Minibinder against a fibronectin type III domain-containing protein, one mutant at a time

The target is a fibronectin type III domain-containing protein from Spongiibacteraceae, and the sequence used here may be only one domain of it. The binder is a minibinder of 83 residues.

Target sequence: MHPTKLGSVQPTPISLGQLLVSGGFITTGILNQALSIQRWSRRRLGEVLMQRHELCPLEKQTILALQKKLAAQALELKPDGSMPKALQLSLGQLLLDNGEITQSQLDTALAEHSSQHRRLGEVLIEQQALSPIRLAHWLQLQKKLISAAAVAAWMMVSNLYDSRRLYCRTP

Starting design: SREEEERRRADEDFLRRLREFLRRRDELRAKGELTQEDIEEYRRLKAGLADVPPEQFARVFEAMSPEDQRELLRRLMAPDLPI

In silico complex, binder last:
Amino acid sequence: MHPTKLGSVQPTPISLGQLLVSGGFITTGILNQALSIQRWSRRRLGEVLMQRHELCPLEKQTILALQKKLAAQALELKPDGSMPKALQLSLGQLLLDNGEITQSQLDTALAEHSSQHRRLGEVLIEQQALSPIRLAHWLQLQKKLISAAAVAAWMMVSNLYDSRRLYCRTP
Amino acid sequence: SREEEERRRADEDFLRRLREFLRRRDELRAKGELTQEDIEEYRRLKAGLADVPPEQFARVFEAMSPEDQRELLRRLMAPDLPI
Repeated sequence: MHPTKLGSVQPTPISLGQLLVSGGFITTGILNQALSIQRWSRRRLGEVLMQRHELCPLEKQTILALQKKLAAQALELKPDGSMPKALQLSLGQLLLDNGEITQSQLDTALAEHSSQHRRLGEVLIEQQALSPIRLAHWLQLQKKLISAAAVAAWMMVSNLYDSRRLYCRTP
Repeated sequence: SREEEERRRADEDFLRRLREFLRRRDELRAKGELTQEDIEEYRRLKAGLADVPPEQFARVFEAMSPEDQRELLRRLMAPDLPI
């Protein structure tokens, strides 16, 4: 109870549930069932979904990291003409950030990837840094994370402009 | 089926309108000084996209190639025109 309240509050324009549905991790129906259960318990949405086997720990970890990055980008949306920082959802960065490979393994694979025009995943498999089964899982996860980020970006563009125009004239 | 064909046409129309909006934003950003007609056109293009639900965007995005997905995400995260 108390440890969940000690962390710093981040501005979060897009909810975890929206990101999960937008990325195809769960359906709206599954989300609504989990929200109903959450209403009667003190558990976080991700915990409810994991207990119901609708979300695995790695999926939860990566989508929460994406949510934090999107919140950080929202804070940077007030640039003085500068471009917002692009989200790094490359396979290499995802593997590194989540401890699947080391920086040394990534650097070695990137050097060979560039010199031989081979896919990074294939190089990582050859170098035994990543199994083919793990690669397939990460590629599917990457696809879902990219979709969630894109929908979140779309919703921010849509909501931001509508909201600003509607309230300019209200006393 | 007929429903699938109608959905495909709607998705193609949305993608075309989205690409036109982003292309026009890039052009107007490069132009610098905007006329009142430029501003009104831009606002109309943006308003025409406002009714698209997130589910439709997700479907269109997921059908794109990885290269097109990356480019679209980059453009969506770019700052809007200051108008």

The site on the target is mostly helical and mostly nonpolar. One stretch of helix supplies I146, S147, A149, A150, V151, A153, W154, M155, V157 and S158, with Q73 and L166 from other helical parts. Loops add M83, A86, L87, L89, N159 and L160. W154 is the one large aromatic side chain in the site, and the alanines around it leave room for a partner's side chains.

No binding was measured: the structures and the effects described here all come from a structure prediction model. Each mutant is built on the working design, the best version so far, and replaces it only if its computed binding is better.

The first mutant is F57D. F57 sits in the binder's third helix and touches target residues A150, V151 and W154. Swapping it for aspartate is predicted to impair binding severely, so the starting design remains the working design. The model no longer settles on a placement for the mutant against the target. A likely reason is that D57 puts a negative charge where the target offers nonpolar side chains.

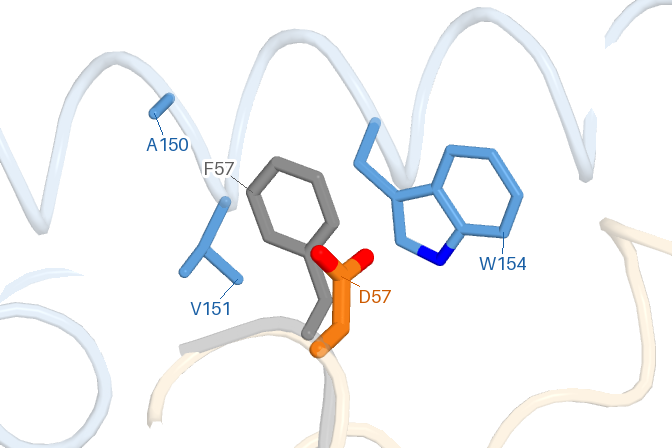
F57D laid onto the earlier design's pose, with the old side chain in gray, the new one in orange and target residues A150, V151 and W154 in blue. In every panel, a dashed line is a polar contact in that particular model; the text counts only contacts that most of the models share.

Next comes A78E, in the loop after the binder's fourth helix. A78 has no lasting contact with the target. Computed binding stays about level, and the mutation is not kept. E78 now touches target G81, and the binder moves somewhat on the surface. Glycine has no side chain, so it probably gives the new acid little to work with.

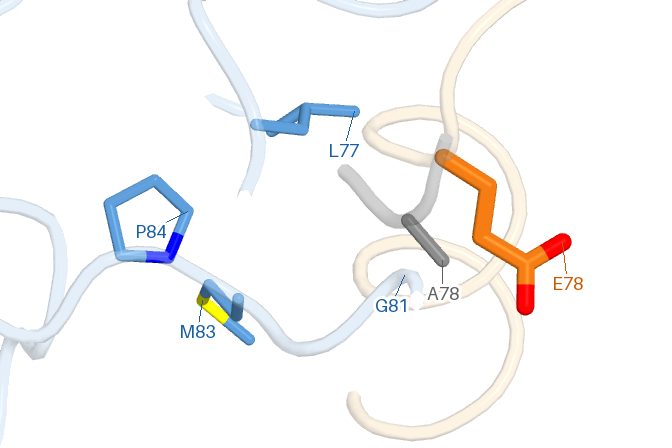
A78E, with target residues L77, G81, M83 and P84.

M77L changes the fourth helix, where M77 rests against target residues Q73, A153 and M156. This mutant is predicted to improve binding, and L77 enters the working design. The binder shifts; L77 keeps A153, gives up Q73 and M156, and meets target L87 instead. Nearby, the binder's R74 picks up target M83. Leucine probably suits the nonpolar L87, though the shift means the gain may not belong to this side chain alone.

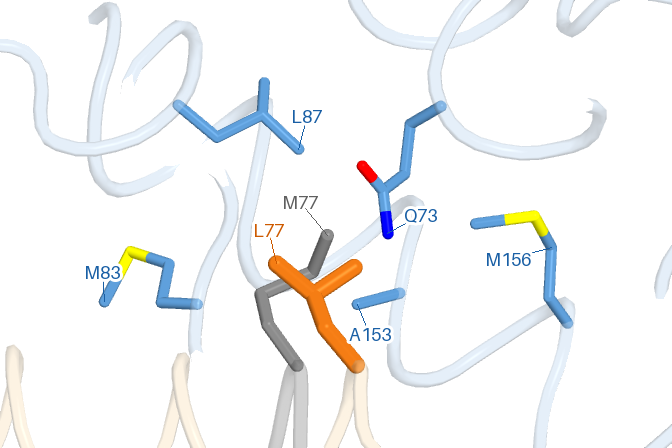
M77L, with target residues Q73, M83, L87, A153 and M156.

P54I turns to the third helix, where P54 touches target M155 and L160. Its predicted effect on binding is negligible, so P54 stays. I54 holds on to M155 but loses L160, while the binder's L73 gains a contact with target M83. The lost and gained contacts may roughly offset each other.

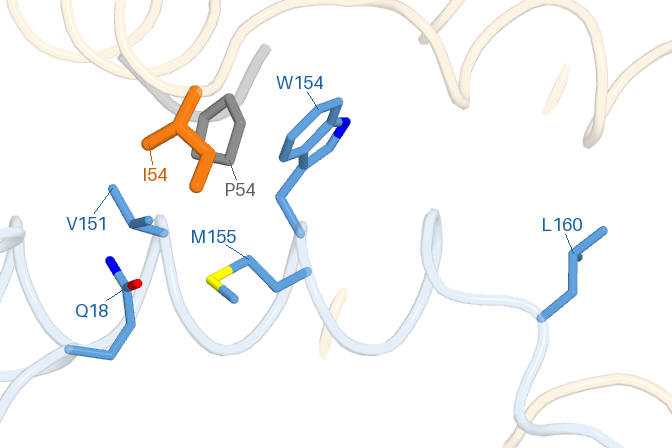
P54I, with target residues Q18, V151, W154, M155 and L160.

E62D shortens an acidic side chain in the third helix. In the working design, E62 makes no steady contact with the target. Computed binding barely moves, and E62 is retained. D62 does form a hydrogen bond to target S147, yet the model sees no clear benefit. The charge is the same before and after, which may be part of why so little changes.

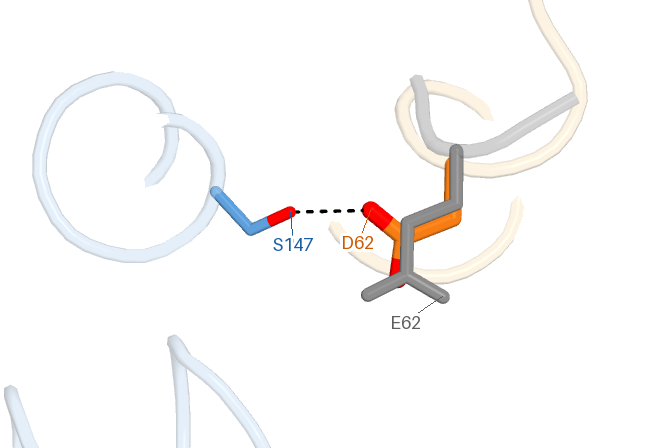
E62D, with target residue S147.

The next mutant pairs two mutations, L49Y+F61T. L49, in the second helix, touches target W154; F61, in the third, covers I146, S147 and A150. Together they bring a large predicted loss of binding, and neither is kept. The binder shifts, Y49 makes only faint contact with W154 and S158, and T61 only grazes S147. Binder residues Q69 and R70 reach I146, and Q69 also reaches K143, but this does not make up the loss. Threonine is much smaller than phenylalanine, a plausible part of the problem, but the pair cannot show which mutation costs more.

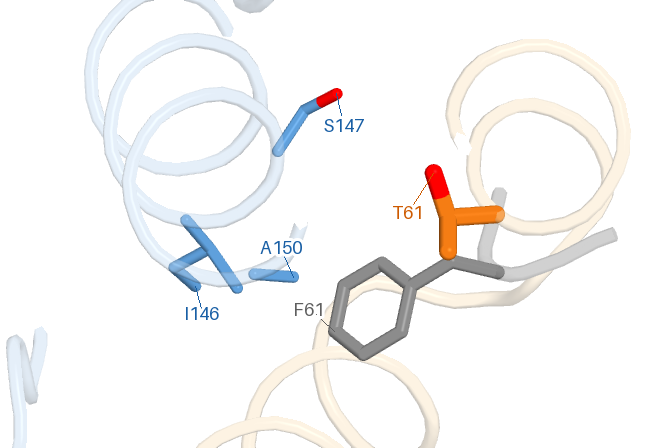
F61T, from the mutant L49Y+F61T, with target residues I146, S147 and A150.

A50R+L73M is another pair. A50, in the second helix, lightly touches target S158 and L160, and L73, in the fourth, lies against A149 and A150. The pair is predicted to diminish binding, so both original residues stay. R50 retains only a weak touch on L160. M73 actually gains contacts, adding M83 and A153 to the two alanines. More contacts therefore do not mean better computed binding here, and the contacts do not settle which mutation is to blame.

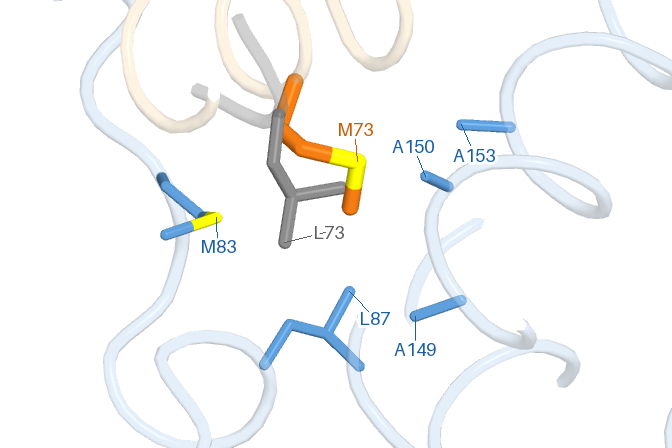
L73M, from the mutant A50R+L73M, with target residues M83, L87, A149, A150 and A153.

F61I tests position 61 alone. F61 still covers target I146, S147 and A150, and isoleucine is also nonpolar but has no aromatic ring. Computed binding goes down, and F61 stays. I61 keeps S147 and A150 but loses I146. The binder shifts, and two contacts elsewhere disappear: F14 with W154, and L73 with A150. New ones form as Q69 and R70 meet I146 and the backbone of E62 hydrogen-bonds to K143. Losing the broad aromatic ring is a likely cause.

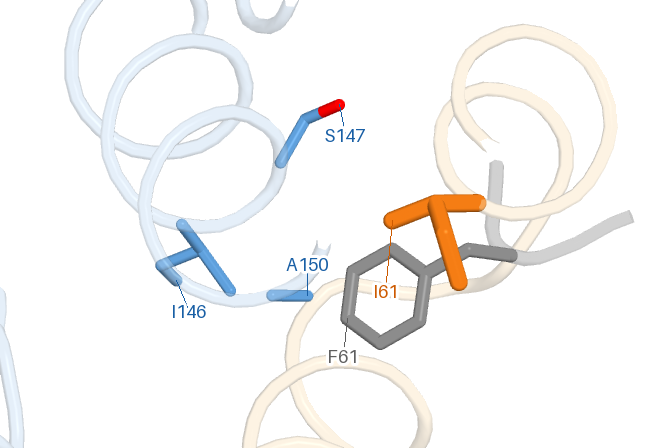
F61I, with target residues I146, S147 and A150.

F61Y keeps the ring and adds a hydroxyl group, at the same position and against the same three target residues. The model predicts a large loss, and the working design is unchanged. Y61 touches only A150, having let go of I146 and S147. The added polar group probably sits poorly in this largely nonpolar spot.

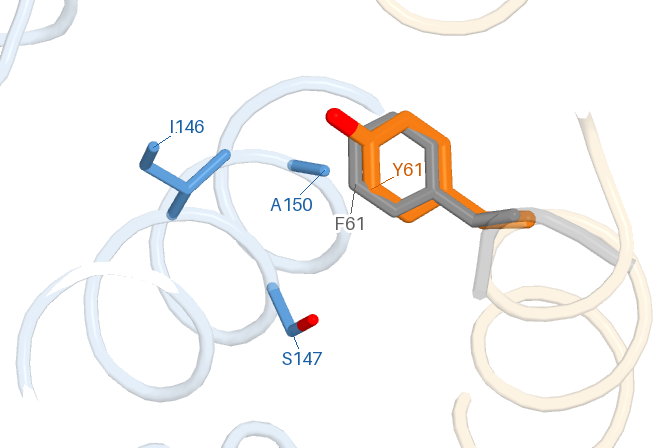
F61Y, with target residues I146, S147 and A150.

F61H+L76M combines a smaller, more polar ring at position 61 with a change in the fourth helix, where L76 touches target A153 and W154. Predicted binding drops, and neither mutation is adopted. H61 is left with A150 alone, while M76 covers A150, A153, W154 and V157. Elsewhere, L73 gains M83, but P54 loses M155 and L77 loses L87. Histidine's polarity is a reasonable suspect, since M76 touches more of the target than L76 did, but the pair does not isolate it.

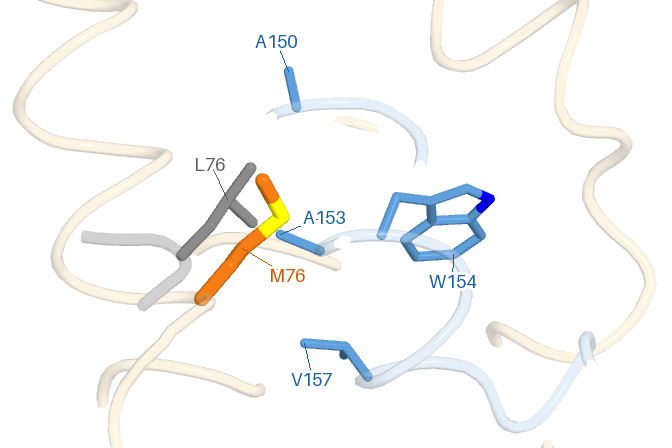
L76M, from the mutant F61H+L76M, with target residues A150, A153, W154 and V157.

R74K exchanges one positively charged side chain for another in the fourth helix, where R74 touches target M83. The computed effect is close to nil, and R74 stays. K74 only lightly meets M83. Since the charge is preserved and the contact is a single one at the margin, a small effect is unsurprising.

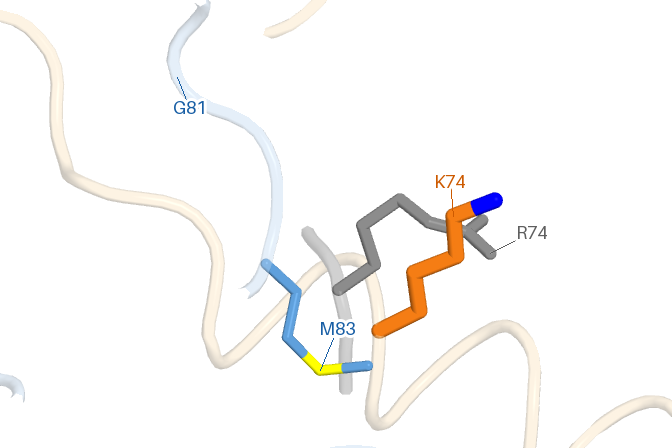
R74K, with target residues G81 and M83.

L73R+L76F alters two leucines of the fourth helix together. L73 lies against target A149 and A150, and L76 against A153 and W154. This pair is predicted to impair binding drastically, and the working design stands. The model finds no dependable placement for the mutant, so there are no new contacts to read. A positive charge from R73 beside alanines is a likely contributor, but the share owed to F76 is unknown.

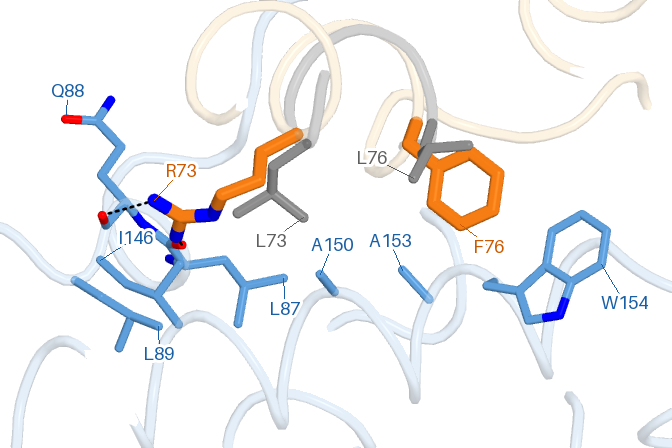
L73R+L76F, with target residues L87, Q88, L89, I146, A150, A153 and W154.

L49V+P54I brings back the isoleucine at position 54 and trims L49 to valine. L49 touches target W154, and P54 touches M155 and L160. Computed binding goes up, and both mutations join the working design. V49 now only skims W154, while I54 touches both W154 and M155, and L73 gains M83. P54I alone made little difference in this same background, so L49V appears to matter, at least alongside I54. The contacts do not explain how, because V49 itself touches less than L49 did.

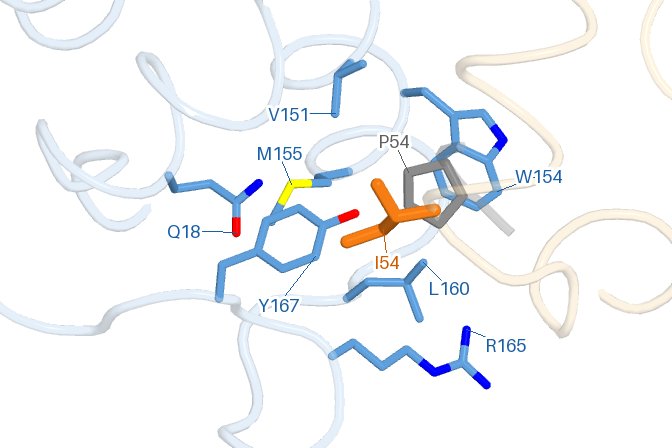
P54I, from the mutant L49V+P54I, with target residues Q18, V151, W154, M155, L160, R165 and Y167.

L77Q+L81P revisits position 77, where L77 touches target M83, L87 and A153, and also changes L81, a loop residue with no steady target contact. The pair yields a further predicted gain, and both mutations are carried forward. The side chain of Q77 hydrogen-bonds to target Q73 and to the backbone of L87, and it also touches A86 and L87. P81 still makes no steady contact. P79 gains M83, while L73 and R74 lose it. Glutamine's ability to hydrogen-bond probably helps, but L81P was not tested separately and may contribute.

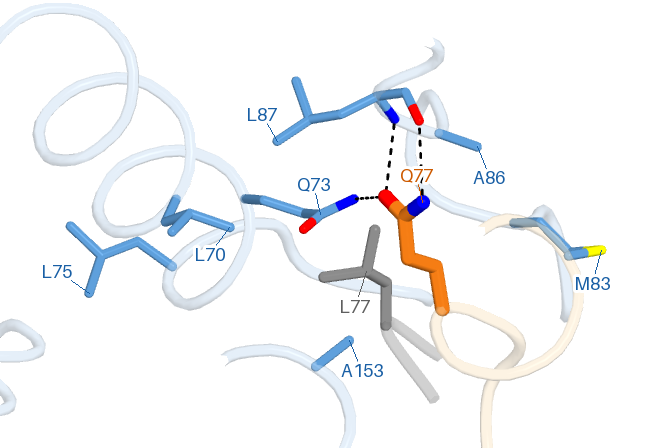
L77Q, from the mutant L77Q+L81P, with target residues L70, Q73, L75, M83, A86, L87 and A153.

I54R puts a long, positively charged side chain at position 54, where I54 now touches target W154, M155 and L166. Binding is predicted to fall sharply, and I54 stays. The binder takes up a different pose, in which R54 touches V151 and W154. A charge set against nonpolar neighbors is the likely difficulty.

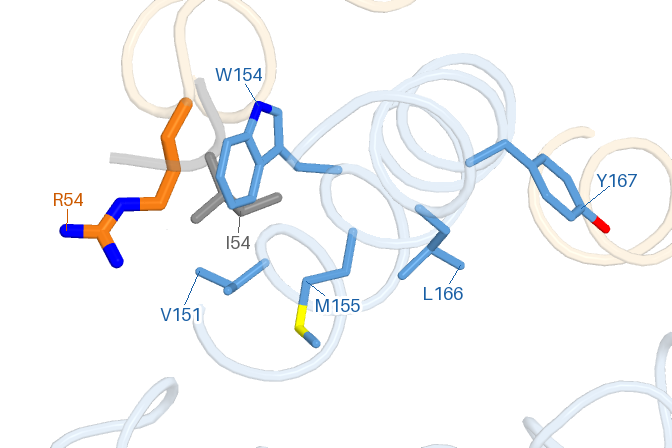
I54R, with target residues V151, W154, M155, L166 and Y167.

The best design overall is therefore the one carrying L49V, P54I, M77Q and L81P relative to the start. Its predicted binding is far better than the starting design's, and the model is confident in its interface.

Final design: SREEEERRRADEDFLRRLREFLRRRDELRAKGELTQEDIEEYRRLKAGVADVPIEQFARVFEAMSPEDQRELLRRLQAPDPPI

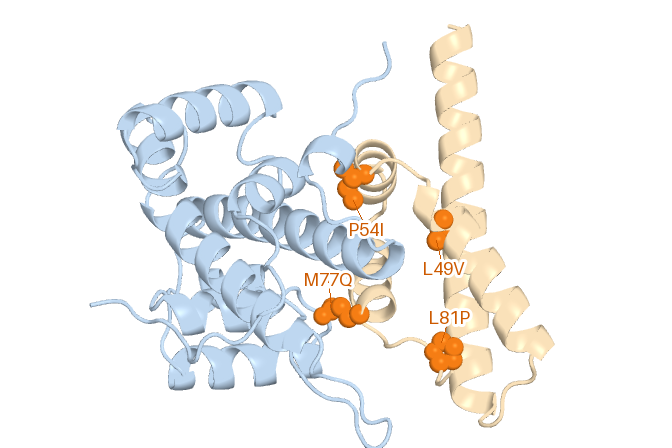
The whole final complex, with the target in pale blue, the binder in pale orange and the side chains that differ from the start as orange spheres.

What the predictions favor for this target is a nonpolar core with a few polar contacts at its edge. Position 61 most clearly wants phenylalanine, against I146, S147 and A150: isoleucine and tyrosine each lose on their own, and threonine and histidine lose in pairs. F57 belongs against A150, V151 and W154, where aspartate fails badly. Leucines at 73 and 76 cover A149, A150, A153 and W154; their replacements were tried only in losing pairs, so keeping them is the cautious choice.

At position 54, proline and isoleucine are both workable and arginine is not, so a nonpolar side chain fits beside W154 and M155. Valine at 49 does well together with I54, for reasons the contacts leave open. Position 77 is more flexible: leucine improves on methionine, and glutamine, paired with L81P, does better still by reaching Q73 and the backbone of L87. Small changes at 62, 74 and 78 matter little. Above all, avoid charge at 54 and 57, be wary of it at 73, and do not judge a mutation by its number of contacts alone.